The target was a LuxR family transcriptional regulator from Cellulomonas fimi.

Target sequence: MSMLETRETAGTVTEALTRRERVVLGELAEDVTLEEIATRLFVTRNTVKSQVRSVYRKIGVSTRAEAVAWAVAHGIR

Starting nanobody, numbered sequentially along the chain: QVQLVESGGGLVQAGGSLRLSCAASGSISSDSEPGWYRQAPGKERELVAAIDSDGRLYYADSVKGRFTISRDNAKNTVYLQMNSLKPEDTAVYYCNFMEEDEGDEEVDYTQYWGKGTPVTVSS

Folding the sequences together gives this model.
């Protein structure tokens, strides 16, 4: 039979995201600027944007509004 | 208007190699981010590899060490070199470009997609 992993849990969907990516996505869902996120994470604003782009590619979205909706739907707050 | 034309797919034996190409026509920013996705029958589309605008590379764990993404900015072309192919790599491969829209705090993008190129890896 199939050896494919089931998709029953929310954790399974987020396993493609790195720890840093999950943190950045959670911050996007808050009303904070990219500069504030960068300060909190001790990285540059460009690094935050790079993480955002990686997240968007992995979860299949193109906008912050879509990413926030995805985060809420998958329990990332 | 941007059109993406993929090539290089086909049938290959396990352990073999293929090189996929994706040429972008039209006006696309040099800061655009190329990527390769794949979708196997009965599965969701997954990100395989990408290059961000800073030149940083991403690879899915399942292909790391076997696949290499690269780009030729002069030709607006992105490549996926696929080595040590396994039957599990069988899928339709799609190239994609993400182009940043204006507006810093929105972090919004326009995505362009290819038609897909099938890859079959026989055991």

Every structure and binding outcome below came out of a model, and none was measured.

## Candidate 1: P34F/N96Y

Once P34F/N96Y was in the sequence, predicted affinity was about unchanged. Pro34 in CDR1 had only grazed the target's Arg57, and phenylalanine found no lasting contact. In CDR3, Tyr96 brushed the same arginine where Asn96 had hydrogen-bonded to it. The binder's Tyr37 also lost its bond to Arg57, but its Glu33 gained a salt bridge there, so the changes may have offset each other. The starting design remained the template.

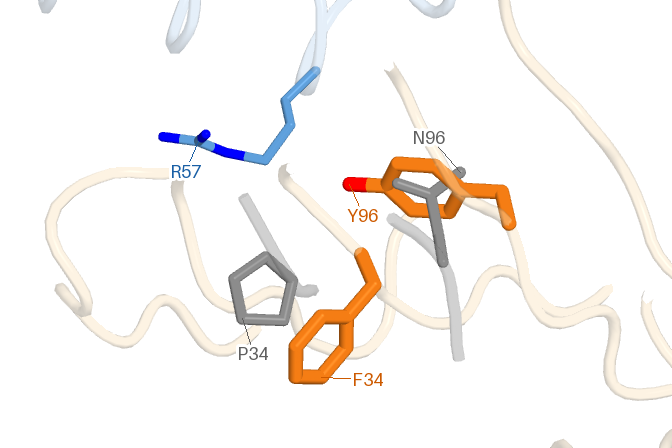
P34F and N96Y beside target Arg57, with old side chains in gray, new ones in orange and the target's residues in blue. These views use one predicted model apiece and draw its polar contacts as dashes; a bond that most other predictions lack is treated as absent in the text.

## Candidate 2: E100Y/E106K

Given E100Y/E106K, modelled binding dropped. In CDR3, Glu100 had formed a salt bridge with target Lys49, while Glu106 had no regular partner. The variant could not be placed reliably, leaving no new contacts to interpret. Removing two acids and adding a lysine plausibly suited this basic surface poorly.

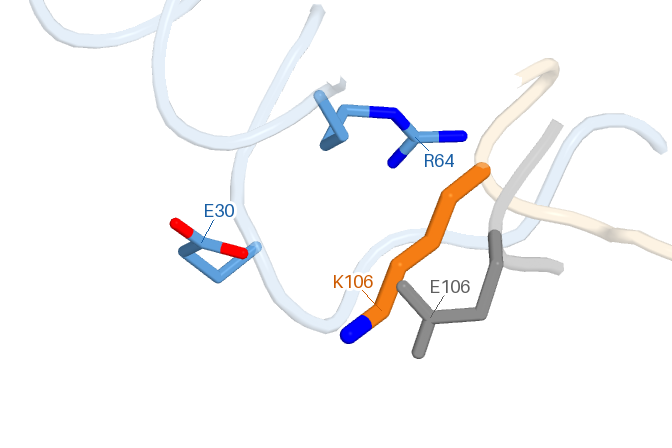
E106K with target Glu30 and Arg64.

## Candidate 3: R56K/Y109W

After R56K/Y109W, the expected affinity was lower. The binder's Arg56, in CDR2, had hydrogen-bonded to target Ser50. Tyr109, in CDR3, had rested against target Arg53 and Tyr56 while pairing its backbone with Ser62. Lysine has less reach than arginine and tryptophan needs more room than tyrosine, but without a trustworthy pose either explanation was a guess.

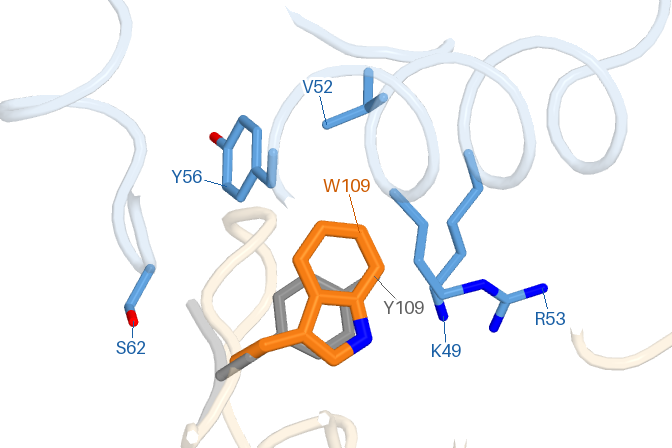
Y109W among target Lys49, Val52, Arg53, Tyr56 and Ser62.

## Candidate 4: D52N/V107L

By the model's reckoning, the D52N/V107L variant was a far stronger binder than the template. Asn52 kept the CDR2 hydrogen bond to target Ser50. Leu107 in CDR3, like the valine before it, lay against target Leu34 and Val52 and bonded through its backbone to Tyr56.

The binder shifted, bringing its Glu106 against target Leu34 and giving its Tyr109 a hydrogen bond to Arg53, while its Glu105 lost contacts with target Thr33 and Leu34. The longer leucine may have fitted the hydrophobic patch better, though neither mutation was tested alone. This became the template.

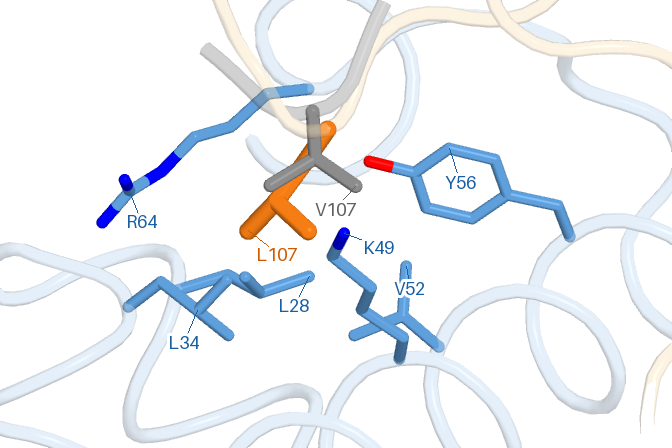
V107L with target Leu28, Leu34, Lys49, Val52, Tyr56 and Arg64.

## Candidate 5: A50W/Y109G

Carrying A50W/Y109G, the nanobody was predicted to bind much less readily. In CDR2, Trp50 spread across target Ser54, Arg57 and Lys58, where alanine had reached only Arg57. Gly109 held on to target Ser62 through its backbone but gave up the tyrosine's contacts with Arg53 and Tyr56. The pose moved, and the binder's Met98 and Glu106 came off target Tyr56 and Leu34, respectively. In this setting the lost packing may have outweighed the gain, and the template stayed.

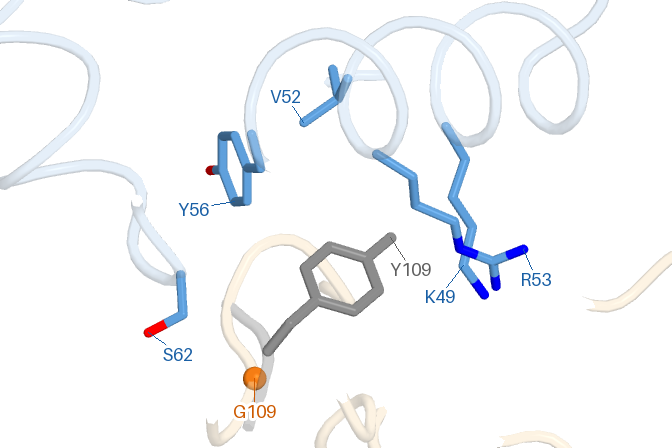
Y109G near target Lys49, Val52, Arg53, Tyr56 and Ser62.

## Candidate 6: E106Y/Q111A

With E106Y/Q111A in place, computed affinity was higher. Glu106 had touched target Leu34 and formed a salt bridge with Arg45. Tyr106 instead lay against target Asp31, Val32, Thr33 and Arg64, with its backbone bonding to Tyr56 and Arg64. Further along CDR3, Ala111 surrendered the glutamine's hydrogen bonds to target Val61 and Ser62.

As the binder resettled, framework residues Tyr37 and Glu44 reached target Gly60 and His74, respectively. The broad aromatic contact seemed the likelier source of the gain, but the pair was not separated. Both mutations went into the template.

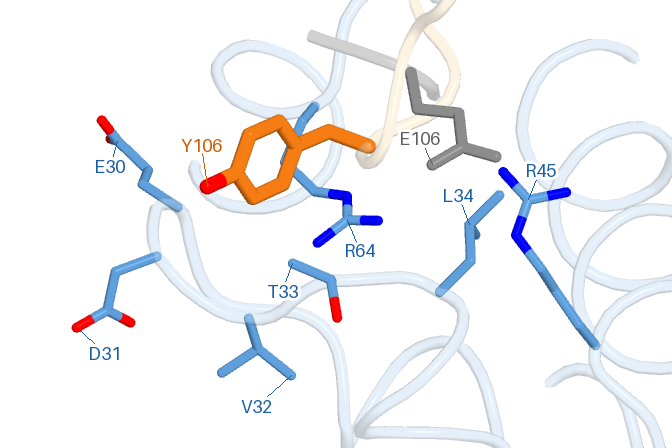
E106Y beside target Glu30 through Leu34, Arg45 and Arg64.

## Candidate 7: E33G/Y58H

Predicted binding fell sharply with E33G/Y58H. Glu33 in CDR1 had made a salt bridge with target Arg53, whereas glycine only skimmed Arg53 and Arg57. In CDR2, His58 traded the tyrosine's packing against target Lys58 for a hydrogen bond to Glu15. The framework contacts with target Gly60 and His74 disappeared too, suggesting that the disturbance spread beyond the mutated sites.

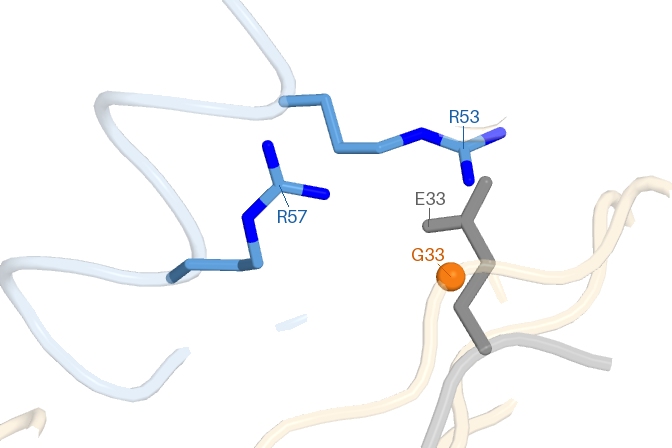
E33G with target Arg53 and Arg57.

## Candidate 8: E33Y/Y106F

After E33Y/Y106F, modelled affinity was lower. Phe106 reproduced the tyrosine's contacts, so these did not appear to need the hydroxyl. Tyr33 lost the salt bridge to target Arg53 and hardly reached Arg57. That made position 33 the more obvious suspect, although the binder's Glu100 picked up Arg53 and its Leu107 lost a backbone hydrogen bond to target Tyr56.

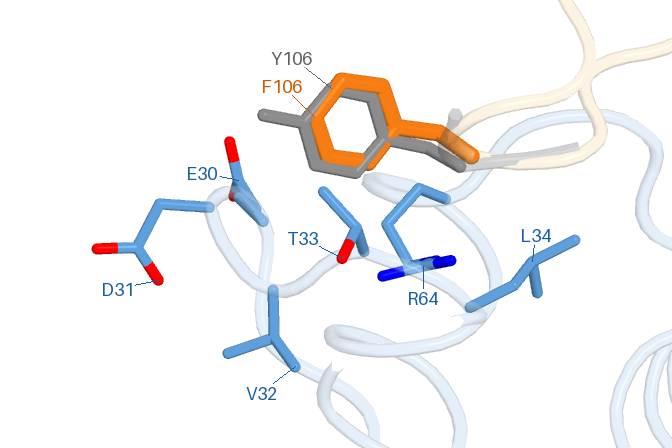
Y106F beside target Glu30 through Leu34 and Arg64.

## Candidate 9: L107V/D108P

The model judged L107V/D108P a far weaker binder than the template. Leu107 had nestled among target Leu34, Lys49, Val52 and Arg53, while Asp108 had leaned on target Thr63 and hydrogen-bonded to the backbone of Arg64. No dependable pose emerged for the variant. Valine had been accommodated in the starting design, so suspicion fell more on proline, which restricts the backbone and has no polar side chain.

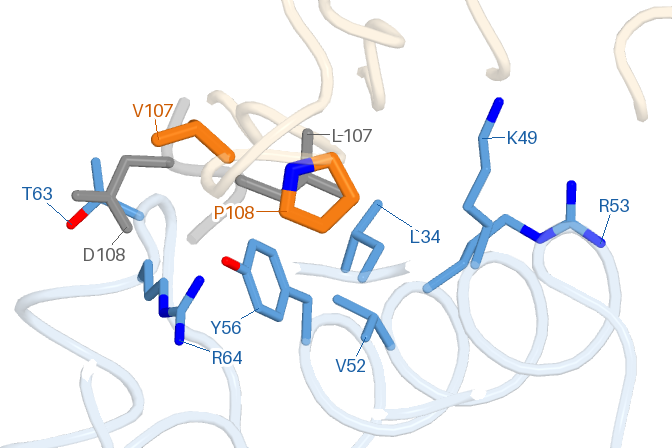
L107V and D108P with target Leu34, Lys49, Val52, Arg53, Tyr56, Thr63 and Arg64.

## Candidate 10: Y106N/D108L

Bearing Y106N/D108L, the binder was expected to engage the target much less readily. Asn106 made only glancing contact with target Tyr56 and Arg64, abandoning the Asp31 to Thr33 loop that the ring had covered. Leu108 still touched target Thr63, but its hydrocarbon side chain could not replace the aspartate's hydrogen bond to the Arg64 backbone. Either loss could have contributed.

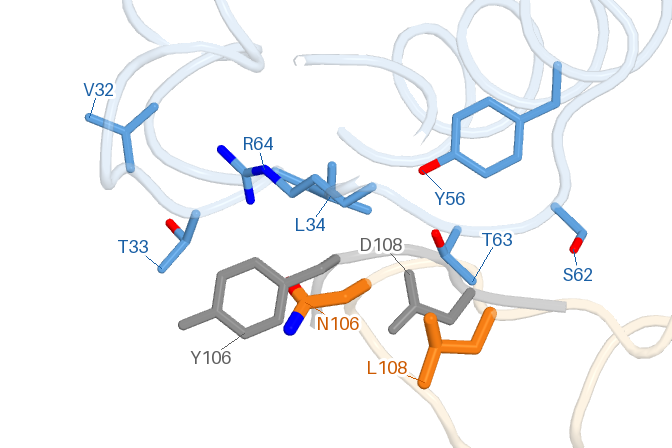
Y106N and D108L with target Val32 through Leu34, Tyr56 and Ser62 through Arg64.

## Candidate 11: E33D/Y109P

Once E33D/Y109P was introduced, predicted affinity was far lower. Asp33 kept the salt bridge to target Arg53 and added one to Arg57. Pro109 still sat against target Tyr56 and Ser62, but lost the hydrogen bond to Arg53 and the backbone pairing with Ser62. Proline has no amide hydrogen to donate, which made that broken pairing a plausible cause. The binder's Glu100 also let go of target Lys49.

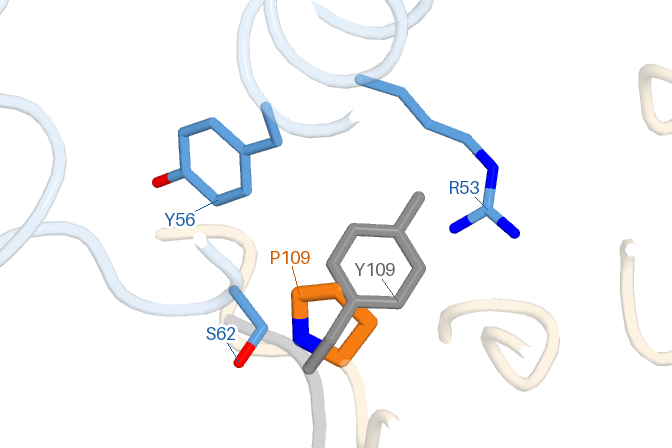
Y109P near target Arg53, Tyr56 and Ser62.

## Candidate 12: Y106I/L107F

Given Y106I/L107F, computed binding dropped steeply. Of the tyrosine's partners, Ile106 retained only target Arg64. Phe107 stayed against target Lys49 and Arg53 but no longer met Leu34 or Val52, and the backbone bond between binder Glu105 and target Leu34 went as well. Both replacements were hydrophobic, so shape apparently mattered here beyond greasiness alone.

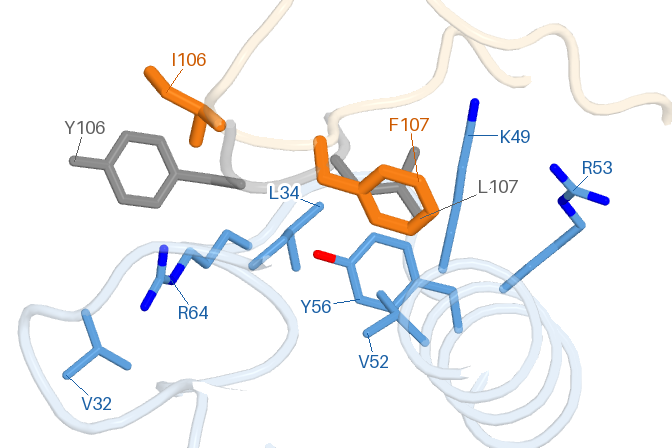
Y106I and L107F among target Val32, Leu34, Lys49, Val52, Arg53, Tyr56 and Arg64.

## Candidate 13: L107I/Y109T

After L107I/Y109T, the expected affinity was much lower. Ile107 touched only target Leu34, losing Lys49, Val52, Arg53 and the backbone bond to Tyr56. Thr109 preserved the pairing with target Ser62 and added a side-chain hydrogen bond there, but left Arg53 and Tyr56. Isoleucine and threonine both branch next to the backbone, which this stretch of CDR3 may have accommodated poorly.

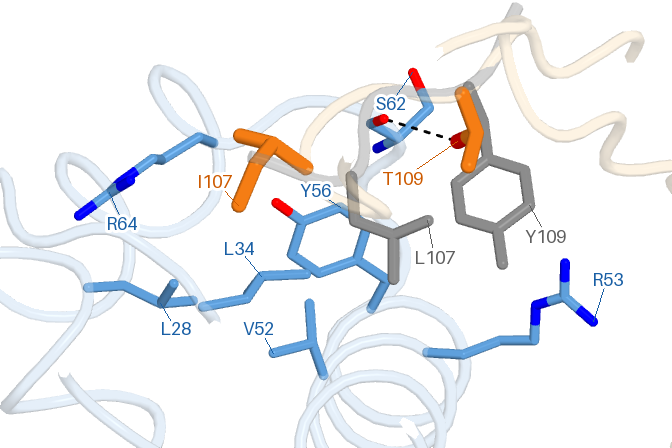
L107I and Y109T with target Leu28, Leu34, Val52, Arg53, Tyr56, Ser62 and Arg64.

## Candidate 14: D108N/Y109G

In the model's estimation, D108N/Y109G bound more strongly than the template. Asn108 kept the aspartate's contacts with target Thr63 and the Arg64 backbone, so a charge seemed unnecessary there. Gly109 shed the tyrosine's side-chain contacts but preserved the backbone pairing with target Ser62. The binder's Met98 and Trp113 settled against target Gly60, and its Leu107 gained packing with target Tyr56 while losing its bond to that residue and its contact with Leu34.

Y109G had also been part of the steep loss in candidate 5, so its effect probably depended on the accompanying mutations. This pair was carried forward.

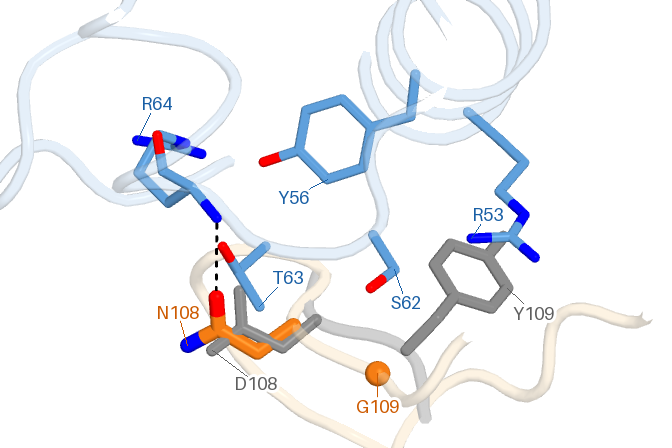
D108N and Y109G with target Arg53, Tyr56, Ser62, Thr63 and Arg64.

## Candidate 15: A50R/Y106S

With A50R/Y106S, the nanobody was predicted to bind less readily. Arg50 pressed against target Arg57, which alanine had only brushed, putting two positive charges close together. Ser106 held none of the tyrosine's contacts. Repulsion and the missing ring were both reasonable explanations, and the binder's Leu107 regaining target Leu34 evidently did not compensate.

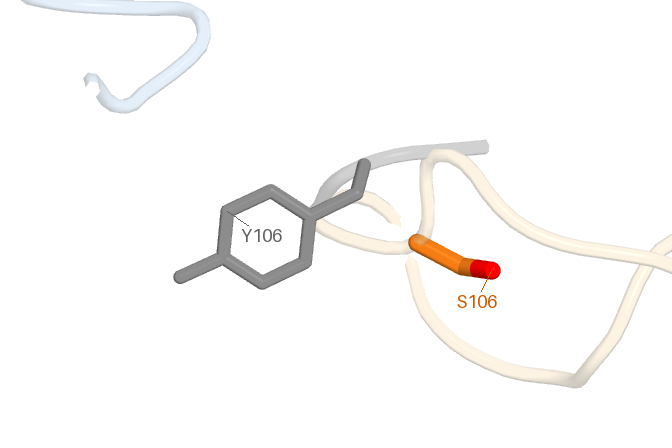
Y106S with the old binder laid onto the new pose, and no target residue near enough to draw.

## Candidate 16: L107D/N108L

Once L107D/N108L was in the sequence, modelled affinity was far lower. Leu107 had lain against target Lys49, Val52, Arg53 and Tyr56, and Asn108 had bonded to the target's Arg64 backbone. The variant's placement was too uncertain to read contacts from. Chemically, it put a charge where nonpolar packing had been and a hydrocarbon where a hydrogen bond had been, probably a poor match at both sites.

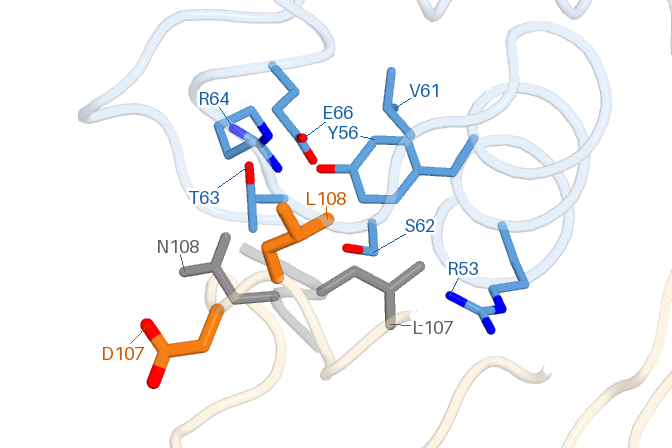
L107D and N108L laid onto the earlier design's pose, with target Arg53, Tyr56, Val61 through Arg64 and Glu66.

## Candidate 17: E33T/A50W

Given E33T/A50W, predicted binding rose. The binder's Thr33 replaced salt bridges to target Arg53 and Arg57 with a hydrogen bond to Arg57. Trp50 lay against both arginines, where alanine had scarcely reached Arg57. Binder Glu100 lost target Lys49, and binder Trp113 left Gly60.

An indole ring is a good partner for arginine's flat, charged end, and the shorter residue at 33 may have made room for it. That could help explain the contrast with A50W in candidate 5, although CDR3 had also changed since then. Both mutations were kept.

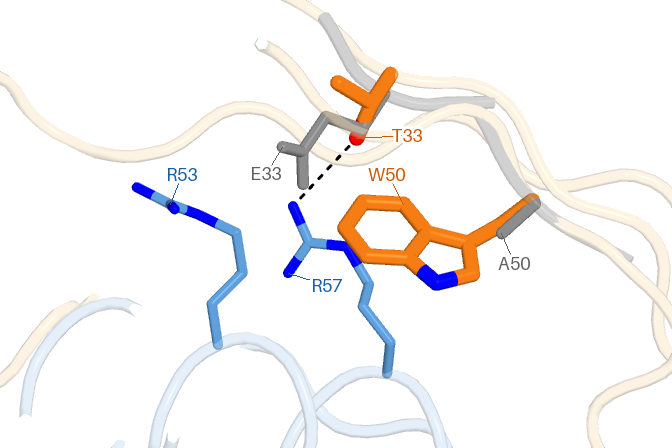
E33T and A50W with target Arg53 and Arg57.

## What the predictions favored

The best design was candidate 17: QVQLVESGGGLVQAGGSLRLSCAASGSISSDSTPGWYRQAPGKERELVAWINSDGRLYYADSVKGRFTISRDNAKNTVYLQMNSLKPEDTAVYYCNFMEEDEGDEYLNGTAYWGKGTPVTVSS

It carried E33T/A50W/D52N/E106Y/V107L/D108N/Y109G/Q111A and was predicted to bind far better than the starting nanobody, with a confidently modelled interface.

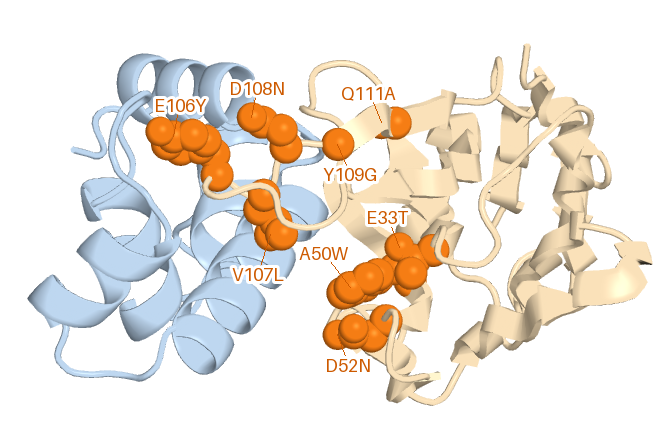
The whole final complex, with the target in pale blue, the binder in pale orange and side chains that differ from the start as orange spheres.

Mutations always came in pairs, so preferences at single positions remained inferences. Much of the interface ran through CDR3 residues 105 to 109, beginning with Glu105, which paired with the target's Arg45 and Leu34 backbone. The predictions favored an aromatic ring at 106 against the target's Asp31 to Thr33 loop and Arg64, and leucine at 107 against the helix bearing Val52 and Tyr56. They favored a small hydrogen-bond acceptor at 108 for the target's Arg64 backbone, and a residue at 109 able to pair its backbone with Ser62, for which glycine sufficed in the final setting.

Around target Arg53 and Arg57, the preferred combination was the binder's Trp50 and Thr33, with Glu100 supplying salt bridges. Its Tyr37, Leu47, Tyr58 and Met98 added packing along target Arg57, Lys58 and Gly60.

The predictions went against designs with added positive charge near the target's arginines, a nonaromatic replacement for Tyr106, any tested substitute for Leu107, leucine at 108, or proline at 108 or 109. They also favored retesting a mutation after its surroundings had changed, since A50W and Y109G fared badly together on an earlier template and both ended up in the best design.